Target, the epsilon subunit of F0F1 ATP synthase from Psychroflexus: MHLEIVSPEDIILSEEVKSVSVPGMSGEFQILDNHAPVVSVLQKGTIKLDSSVTLPKKSKDKFYEKESKYNFDISGGVIELQDNKVVILID

Starting binder, a nanobody: DVQLVESGGGVVQPGGSLRLSCVASGYPAKDLITGWYRQAPGKEREKVAHILFLGATNYADSAKGRFTISRDESKNTVYLQMNSLRPEDTAAYYCRAGNLDRKRWYWGQGTLVTVSS

Structure prediction before any mutation:
């Protein structure tokens, strides 16, 4: 599936991923291929990606590795999923 | 190419309401990430609100509970309904839209909002 992580000012990541985990209002949940359309609010927490993802050089320092995953801390945001395309707008 | 035109600004008393409009041309508004930004005199431009492709919304803390962003796809327009206006809301308000497929961002020219007693 295609993942776009976007701030109000920039595209942080635009890559093909196997999965993404996000901090939903009721706790962390994971998105995989062929997931039904989703619209959800994200709370303060961590976005997690598998380590096979290539991080762009300009955003590389926003991620840290933990337990073989790339981690990106956010203060909140929103997520939308449709047609195997995931868009996360962070605060 | 995409063009954004804001309207609906003006002078209003504290506690009043205004609805700003951002009309897009050259691309369907439903296929853009659209947001409102503002810049008060002597301050940096700041985020107010965004609306995404499926209608998810995101608000700055200063806007929550008072402002509502919405989209009318038939008019290719994004609105900002501003209620309970305060003098601190006085600013130039700008529409901004992002086309992620083309990796391009667009700004409108702005509409002025003045809240004064």
């Amino acid at each position: 599936m295609h993942l776009e992580i976007v701030s109000p000012e920039d595209i942080i990541l635009s890559e093909e991923v196997k999965s993404v985990s996000v901090p939903g209002m009721s706790g962390e949940f994971q998105i995989l291929d062929n997931h039904a359309p989703v619209v959800s609010v994200l709370q303060k927490g961590t976005i997690k990606l598998d380590s096979s993802v290539t991080l762009p050089k300009k955003s590389k320092d926003k991620f840290y590795e933990k337990e073989s995953k790339y981690n990106f801390d956010i203060s909140g945001g929103v997520i939308e999923l449709q047609d195997n395309k995931v868009v996360i707008l962070i605060d | 190419d995409v063009q954004l035109v804001e309207s609906g600004g003006g002078v209003v008393q504290p506690g009043g309401s205004l609805r700003l409009s951002c009309v897009a041309s050259g691309y369907p508004a439903k296929d853009l990430i659209t947001g409102w930004y503002r810049q008060a005199p002597g301050k940096e431009r700041e985020k107010v609100a965004h609306i995404l492709f499926l209608g998810a919304t995101n608000y700055a803390d200063s806007a929550k509970g008072r402002f509502t962003i919405s989209r009318d796809e038939s008019k290719n327009t994004v609105y900002l309904q501003m209620n309970s206006l305060r003098p601190e809301d006085t600013a130039a308000y700008y529409c901004r839209a992002g086309n992620l497929d083309r990796k391009r961002w667009y700004w409108g020219q702005g509409t002025l909002v003045t809240v004064s007693s």

The target belongs to the enzyme that makes most of a cell's ATP, and the sequence here may be only one domain of the subunit. All numbering is sequential along each chain, so the binder's positions aren't in an antibody scheme. Everything I describe, structures and outcomes alike, is a model's computed view, not a laboratory measurement.

Let's look at the site. Much of it is greasy strand surface on the target: V6, I11, V39, V78, L81, V87 and L89. Around that sit polar and charged features, namely E80 on a strand, and P8, E9 and D91 in loops.

The binder meets this surface in two main patches. The first is CDR2. L52 packs against target V78, E80 and L89, while L54 reaches V39, E80 and Q82. The backbone of F53, L54, G55 and A56 hydrogen-bonds to E80, and the side chain of N58 hydrogen-bonds to D91. Nearby, framework K47 forms a salt bridge with D91, and Y37 and H50 rest against P8.

The second patch is CDR3. The side chain of R96 hydrogen-bonds to the backbone of P8, L100 sits on E4, V6 and I11, K103 lies against I11, and W105 covers V6. Each round swaps one or two binder residues and compares the result with the baseline, meaning the best design so far.

## Round 1: positions 53 and 105

Given F to M at position 53 and W to H at position 105, predicted binding of this binder to the target rises. Position 53 is in CDR2, and M53 keeps what F53 had: the backbone hydrogen bond to target E80 and packing on V87. Position 105 is in CDR3, where W105 covers V6 and H105 finds no steady partner. L100 also lets go of V6. The contacts thin out, so they don't explain the gain, and we can't say which swap earns it. Both carry forward into the baseline.

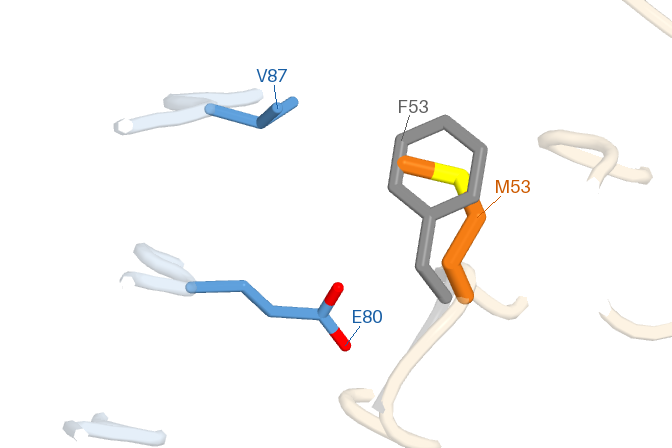
F to M at position 53, with the old side chain in gray, the new one in orange and target residues E80 and V87 in blue. The close-ups each come from a single predicted structure, whose polar contacts are dashed; the discussion ignores those that don't recur across predictions.

## Round 2: position 105

The effect of H to F at position 105, judged against the baseline, is a predicted improvement. H105 has no steady contact with the target. F105 packs on I11, and its CDR3 neighbor L100 settles back onto V6. The likely reason is polarity: a nonpolar ring suits the greasy I11 better than histidine does. This swap stands alone, so the gain belongs to it, and F105 joins the baseline.

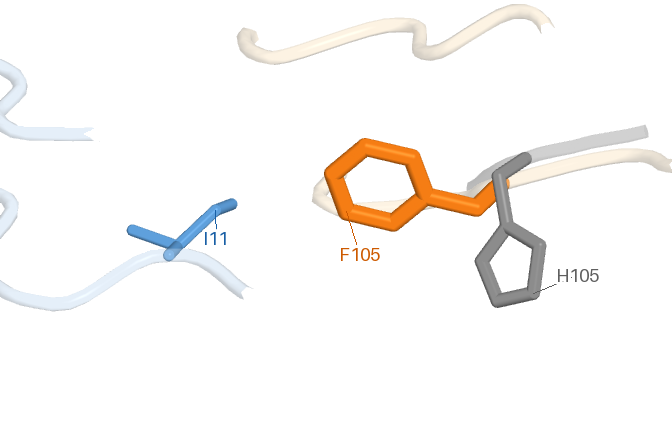
H to F at position 105, beside target residue I11.

## Round 3: positions 96 and 103

For R to W at position 96 and K to Y at position 103, the model expects binding to fall, and by a lot. Both positions are in CDR3. In the baseline, the R96 side chain hydrogen-bonds to the backbone of P8 and E9. W96 keeps the P8 bond, loses E9, and packs on P8 and L89. Y103 stays on I11 and adds S14, including a hydrogen bond.

Elsewhere, Y37 loses its hydrogen bond to P8, and K47 and H50 no longer pack there. One inference is that the bulky tryptophan crowds its neighbors away from P8, but the two swaps came together, so the blame stays shared. The baseline keeps R96 and K103.

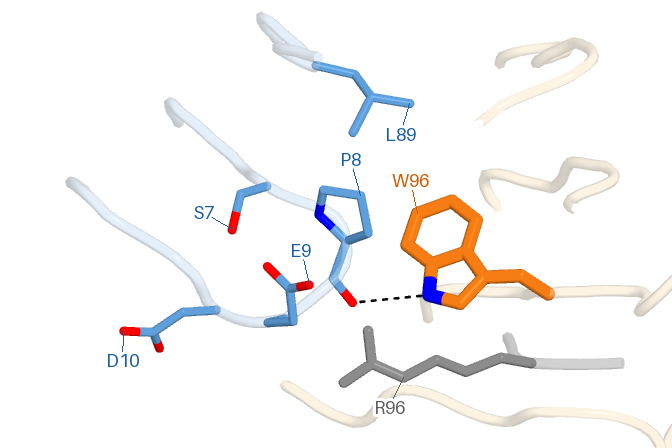
R to W at position 96, with target residues S7, P8, E9, D10 and L89.

## Round 4: position 34

Variant T to I at position 34, scored against the target: no real change in predicted affinity. Position 34 is in CDR1, and neither T34 nor I34 makes a steady contact with the target. Trading a small polar side chain for a greasy one probably matters little where nothing on the target is there to meet it. The baseline keeps T34.

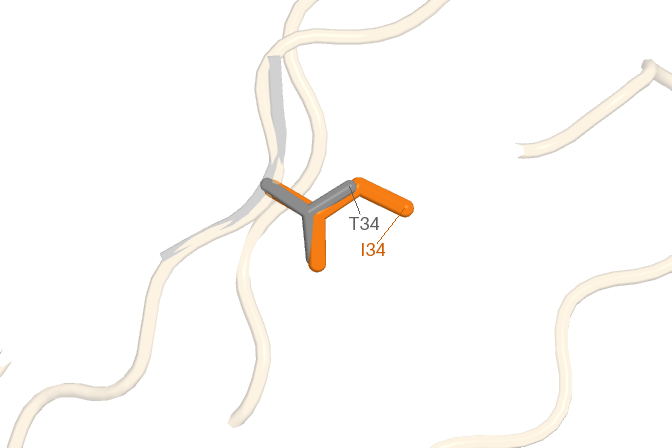
T to I at position 34, where no target residue is close enough to be drawn.

## Round 5: positions 55 and 96

Against the baseline, G to A at position 55 with R to W at position 96 likely loses on binding. In CDR2, A55 keeps the backbone hydrogen bond to E80 that G55 makes. In CDR3, W96 repeats its earlier pattern: it holds the P8 backbone, drops E9, and packs on P8 and L89.

The framework and CDR2 neighbors react as before too. Y37 loses its hydrogen bond to P8, and K47 and H50 lose their packing on it. Since the E80 bond survives, the disturbance around P8 is the likelier source of the loss. That points toward W96 without proving it, because A55 came along. The baseline stands.

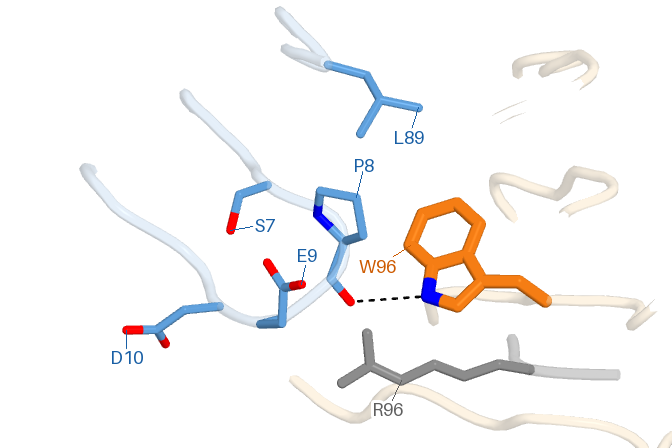
R to W at position 96, made here alongside G to A at position 55, with target residues S7, P8, E9, D10 and L89.

## Round 6: position 101

Variant D to E at position 101 behaves, in the model, as a badly compromised binder. D101 is in CDR3 and makes only a glancing contact with target K85. E101 has no steady contact at all. The charge is the same and the side chain is just slightly longer, so chemistry alone gives little warning. Losing so faint a contact hardly accounts for so large a predicted drop, and the cause stays open. D101 remains.

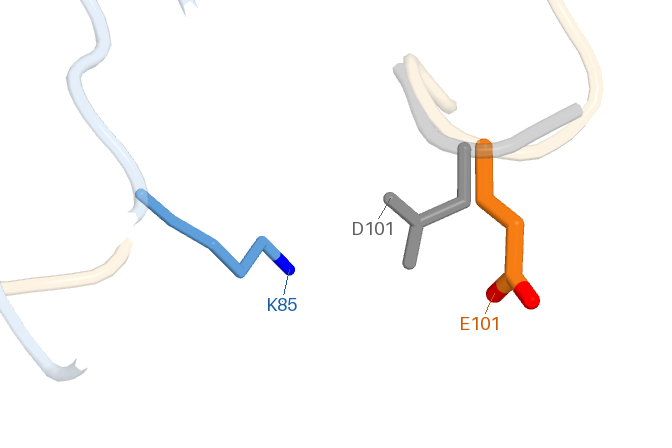
D to E at position 101, near target residue K85.

## Round 7: positions 103 and 105

Given K to L at position 103 and F to I at position 105, predicted binding drops steeply. Both CDR3 side chains still touch the target: L103 packs on I11, as K103 does, and I105 packs on I11 and adds D10. R96 even gains a hydrogen bond to the backbone of S7 and packing on P8.

The losses are further off. K47 and H50 come away from P8, and A56 comes away from V78. The pair gives up a positive charge and an aromatic ring, and either could matter, but this round can't separate them. K103 and F105 stay in the baseline.

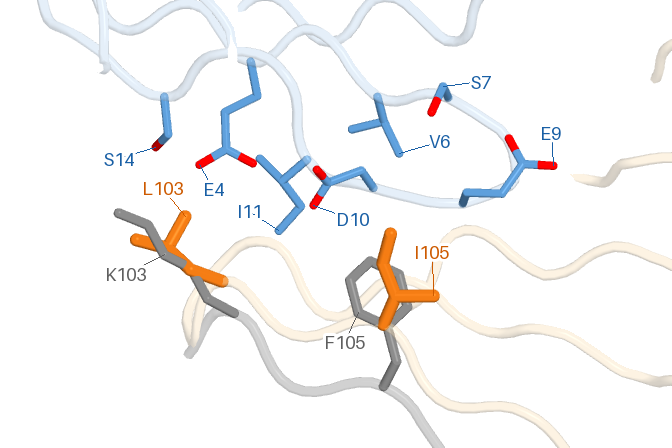
F to I at position 105 and K to L at position 103, with target residues E4, V6, S7, E9, D10, I11 and S14.

## Round 8: positions 50 and 52

The effect of H to F at position 50 and L to Y at position 52, judged against the baseline, is a large predicted reduction. Both sit in the CDR2 patch. H50 packs on P8 and L89, and L52 on V78, E80 and L89. With F50 and Y52, the model can't settle on a placement it trusts, so there are no new contacts worth reading. Tyrosine is larger and more polar than leucine, which may suit this greasy spot poorly, but F50 changes at the same time. The baseline keeps H50 and L52.

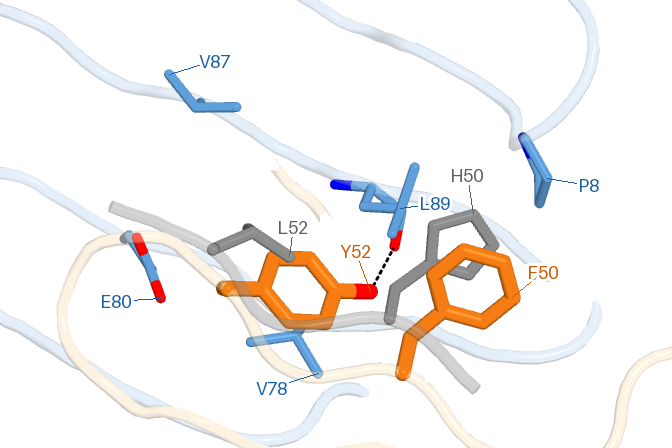
L to Y at position 52 and H to F at position 50, with target residues P8, V78, E80, V87 and L89.

## Round 9: positions 55 and 58

For G to P at position 55 and N to L at position 58, the model expects binding to fall far. In CDR2, G55 gives a backbone hydrogen bond to E80, while P55 only grazes that residue. N58 packs on V78 and hydrogen-bonds to D91. L58 spreads over G77, V78 and L89, but its nonpolar side chain can't hydrogen-bond, so D91 loses that partner. More greasy contact evidently doesn't rescue the pair. Two hydrogen bonds go at once, and their shares can't be told apart. G55 and N58 stay.

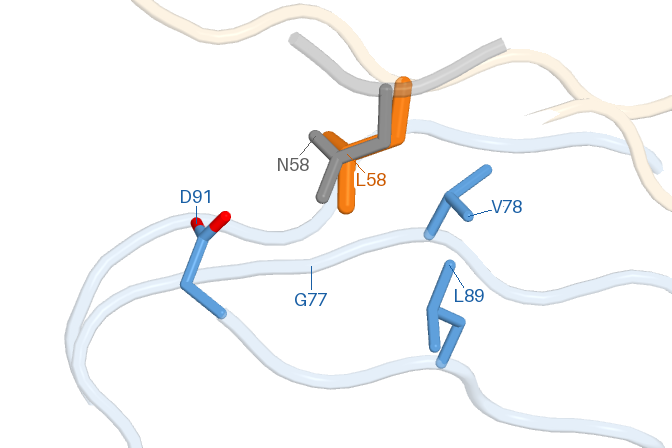
N to L at position 58, with target residues G77, V78, L89 and D91.

## Round 10: position 53

Variant M to L at position 53, scored against the target: a large predicted loss in affinity. This one is a single swap in CDR2. The backbone hydrogen bond to E80 survives, but L53 no longer packs on V87, as M53 does. Both side chains are nonpolar, so the likelier difference is reach: leucine is shorter than methionine. M53 holds its place in the baseline.

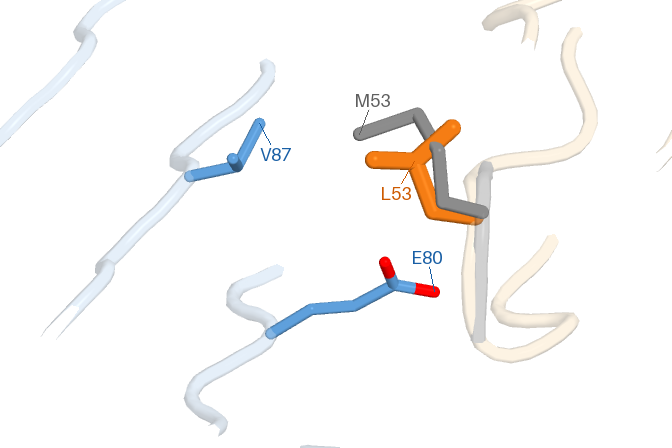
M to L at position 53, beside target residues E80 and V87.

## Round 11: positions 33 and 98

Against the baseline, I to L at position 33 with G to L at position 98 likely wins on binding. In CDR1, I33 packs on L89, whereas L33 only brushes V6 and V87. In CDR3, G98 has no steady contact, and L98 packs on V6 and I11. L100 gives up those same two residues, so L98 partly takes over its role, and F105 adds packing on D10. A greasy side chain where glycine had none plausibly helps on this surface, though the two swaps share the credit. L33 and L98 both enter the baseline.

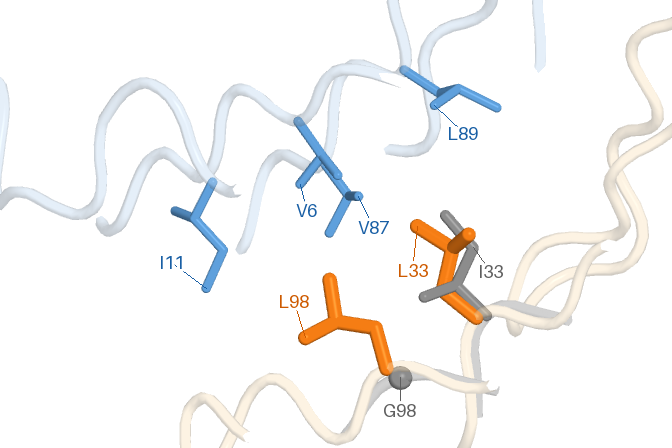
G to L at position 98 and I to L at position 33, with target residues V6, I11, V87 and L89.

## Round 12: position 33

Variant L to F at position 33 behaves, in the model, as a severely compromised binder. In CDR1, L33 barely meets V6 and V87. F33 packs properly on V6 and L89, and N58 gains packing on L89 as well. On paper the interface looks fuller, so the contacts don't explain the loss. Phenylalanine's extra bulk may carry a cost the contact list doesn't show. The baseline keeps L33.

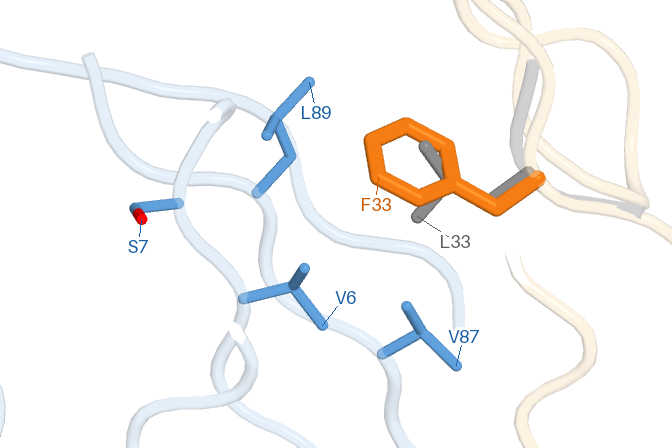
L to F at position 33, with target residues V6, S7, V87 and L89.

## Round 13: position 30

Given K to R at position 30, predicted binding stays about level. This CDR1 position has no steady contact with the target, either as K30 or as R30. The swap also keeps the positive charge, so little is altered even at long range. The baseline keeps K30.

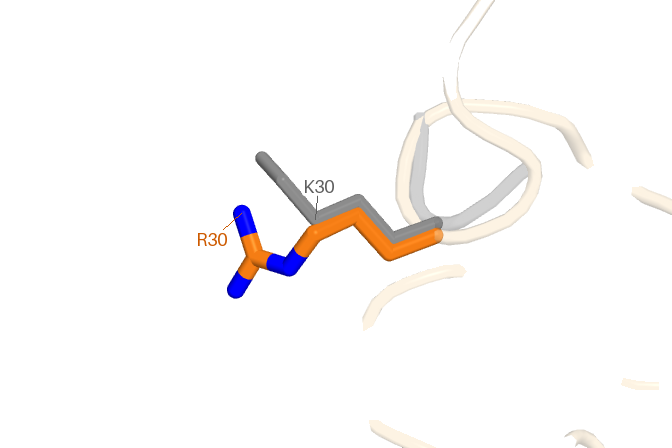
K to R at position 30, where no target residue is close enough to be drawn.

## Round 14: positions 58 and 96

The effect of N to V at position 58 and R to K at position 96, judged against the baseline, is a predicted reduction. V58 in CDR2 still packs on V78 but loses the hydrogen bond to D91, which a nonpolar side chain can't make. K96 in CDR3 keeps its bond to the P8 backbone and loses the one to E9.

Around them, K47 leaves P8, A56 leaves V78, and F105 trades I11 for E9. Fewer polar contacts at both positions fit a weaker prediction, but the shares are unknown. N58 and R96 stay.

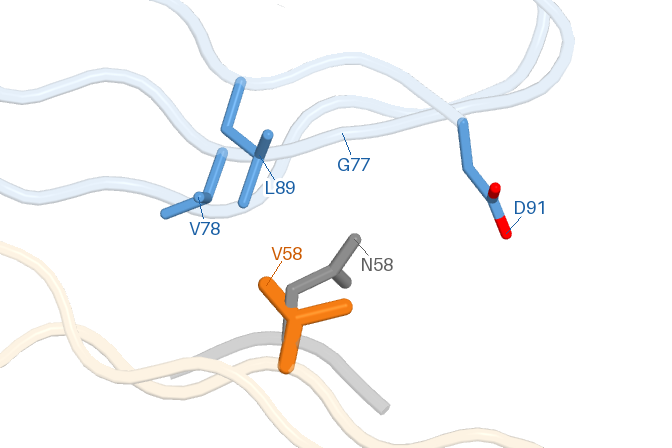
N to V at position 58, with target residues G77, V78, L89 and D91.

## Round 15: positions 55 and 58

For G to P at position 55 and N to D at position 58, the model expects binding to fall by a large margin. P55 again only skims E80 in place of the backbone hydrogen bond from G55. D58 puts a negative charge close to the target's own negative D91, where N58 had a hydrogen bond. Y37 also loses its hydrogen bond to P8, and K47 and H50 lose their packing there. Repulsion between like charges is a reasonable suspect, with P55 as a possible accomplice. The baseline is unchanged.

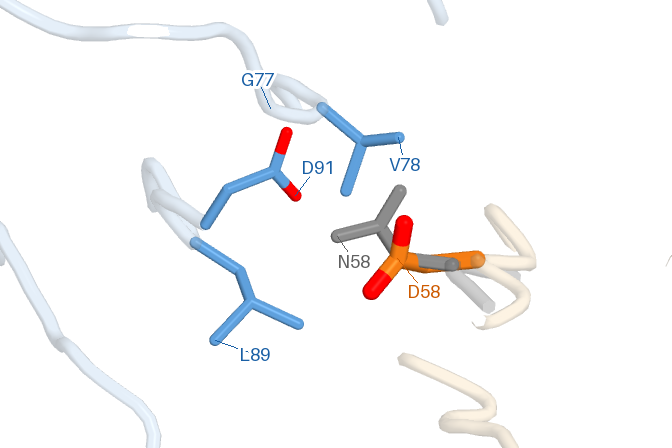
N to D at position 58, with target residues G77, V78, L89 and D91.

## Round 16: position 55

Variant G to E at position 55, scored against the target: about the same predicted affinity. E55 keeps the CDR2 backbone hydrogen bond to E80 that G55 makes. Because that bond comes from the backbone, changing the side chain can leave it alone, which probably explains the level result. The baseline keeps G55.

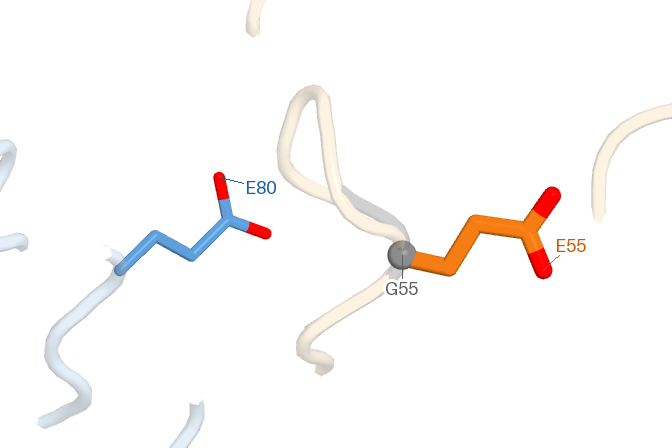
G to E at position 55, beside target residue E80.

## Round 17: position 98

Against the baseline, L to I at position 98 likely loses on binding. L98 in CDR3 packs on V6 and I11, while I98 only brushes V6 and S7. L100 moves back onto V6 and I11, but K47 loses its packing on P8, and R96 loses its hydrogen bond to the backbone of E9. Leucine and isoleucine match in size and greasiness, so the difference probably lies in shape. L98 stays.

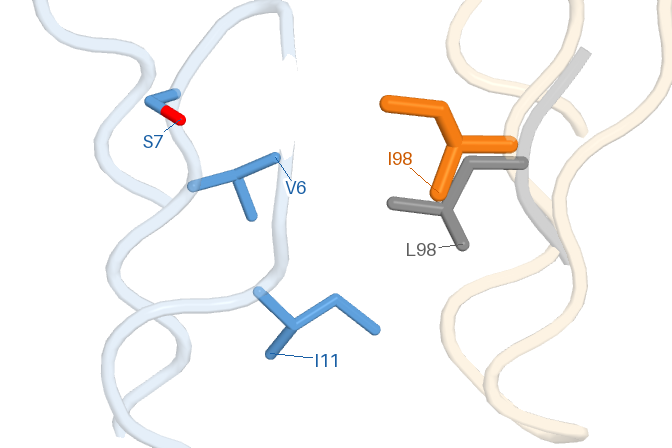
L to I at position 98, with target residues V6, S7 and I11.

## Where the design ends up

The best design is the baseline set in round 11. It differs from the start by L33, M53, L98 and F105, and it is predicted to bind far better than the start: DVQLVESGGGVVQPGGSLRLSCVASGYPAKDLLTGWYRQAPGKEREKVAHILMLGATNYADSAKGRFTISRDESKNTVYLQMNSLRPEDTAAYYCRALNLDRKRFYWGQGTLVTVSS

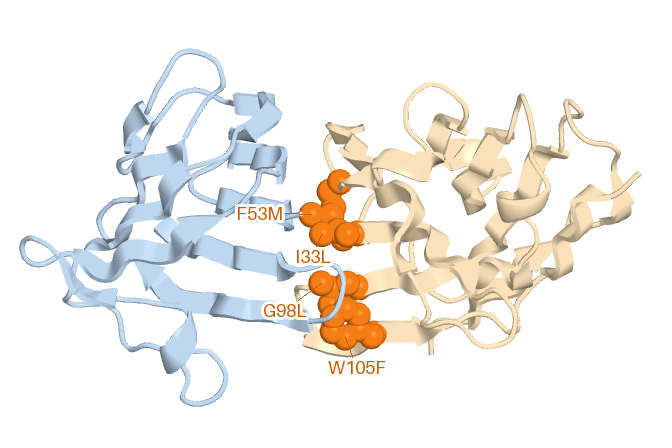
The whole final complex, with the target in pale blue, the binder in pale orange, and the side chains that differ from the start as orange spheres.

## What this target wants

The predictions favor a CDR2 that lines up its backbone with E80 and lays nonpolar side chains on the strands. At position 53, methionine beats leucine in a direct comparison, and it keeps contact with V87. Position 55 needs its backbone bond more than any particular side chain: glutamate does as well as glycine, while proline falls badly both times, though never alone. L52 and H50 are best left in place, with the caution that they were only changed together.

Position 58 wants a neutral side chain that can hydrogen-bond to D91. Leucine, valine and aspartate all lose that bond and all do worse, each with a second swap alongside. A negative charge facing D91 looks especially unwise, and K47 already supplies a positive one.

In CDR3, the predictions favor arginine at position 96, holding the backbone of P8 and E9. Tryptophan and lysine both appear only in losing pairs. Greasy side chains suit V6 and I11, but shape counts: leucine beats isoleucine at position 98, and phenylalanine beats histidine at position 105. Lysine at position 103 is the safer choice, since its replacements also lose, always in company. Keep aspartate at position 101, even though the contacts don't say why.

In CDR1, position 33 prefers leucine to phenylalanine, a reminder that more contact isn't always better. Positions 30 and 34 sit away from the target, and the swaps tried there change little.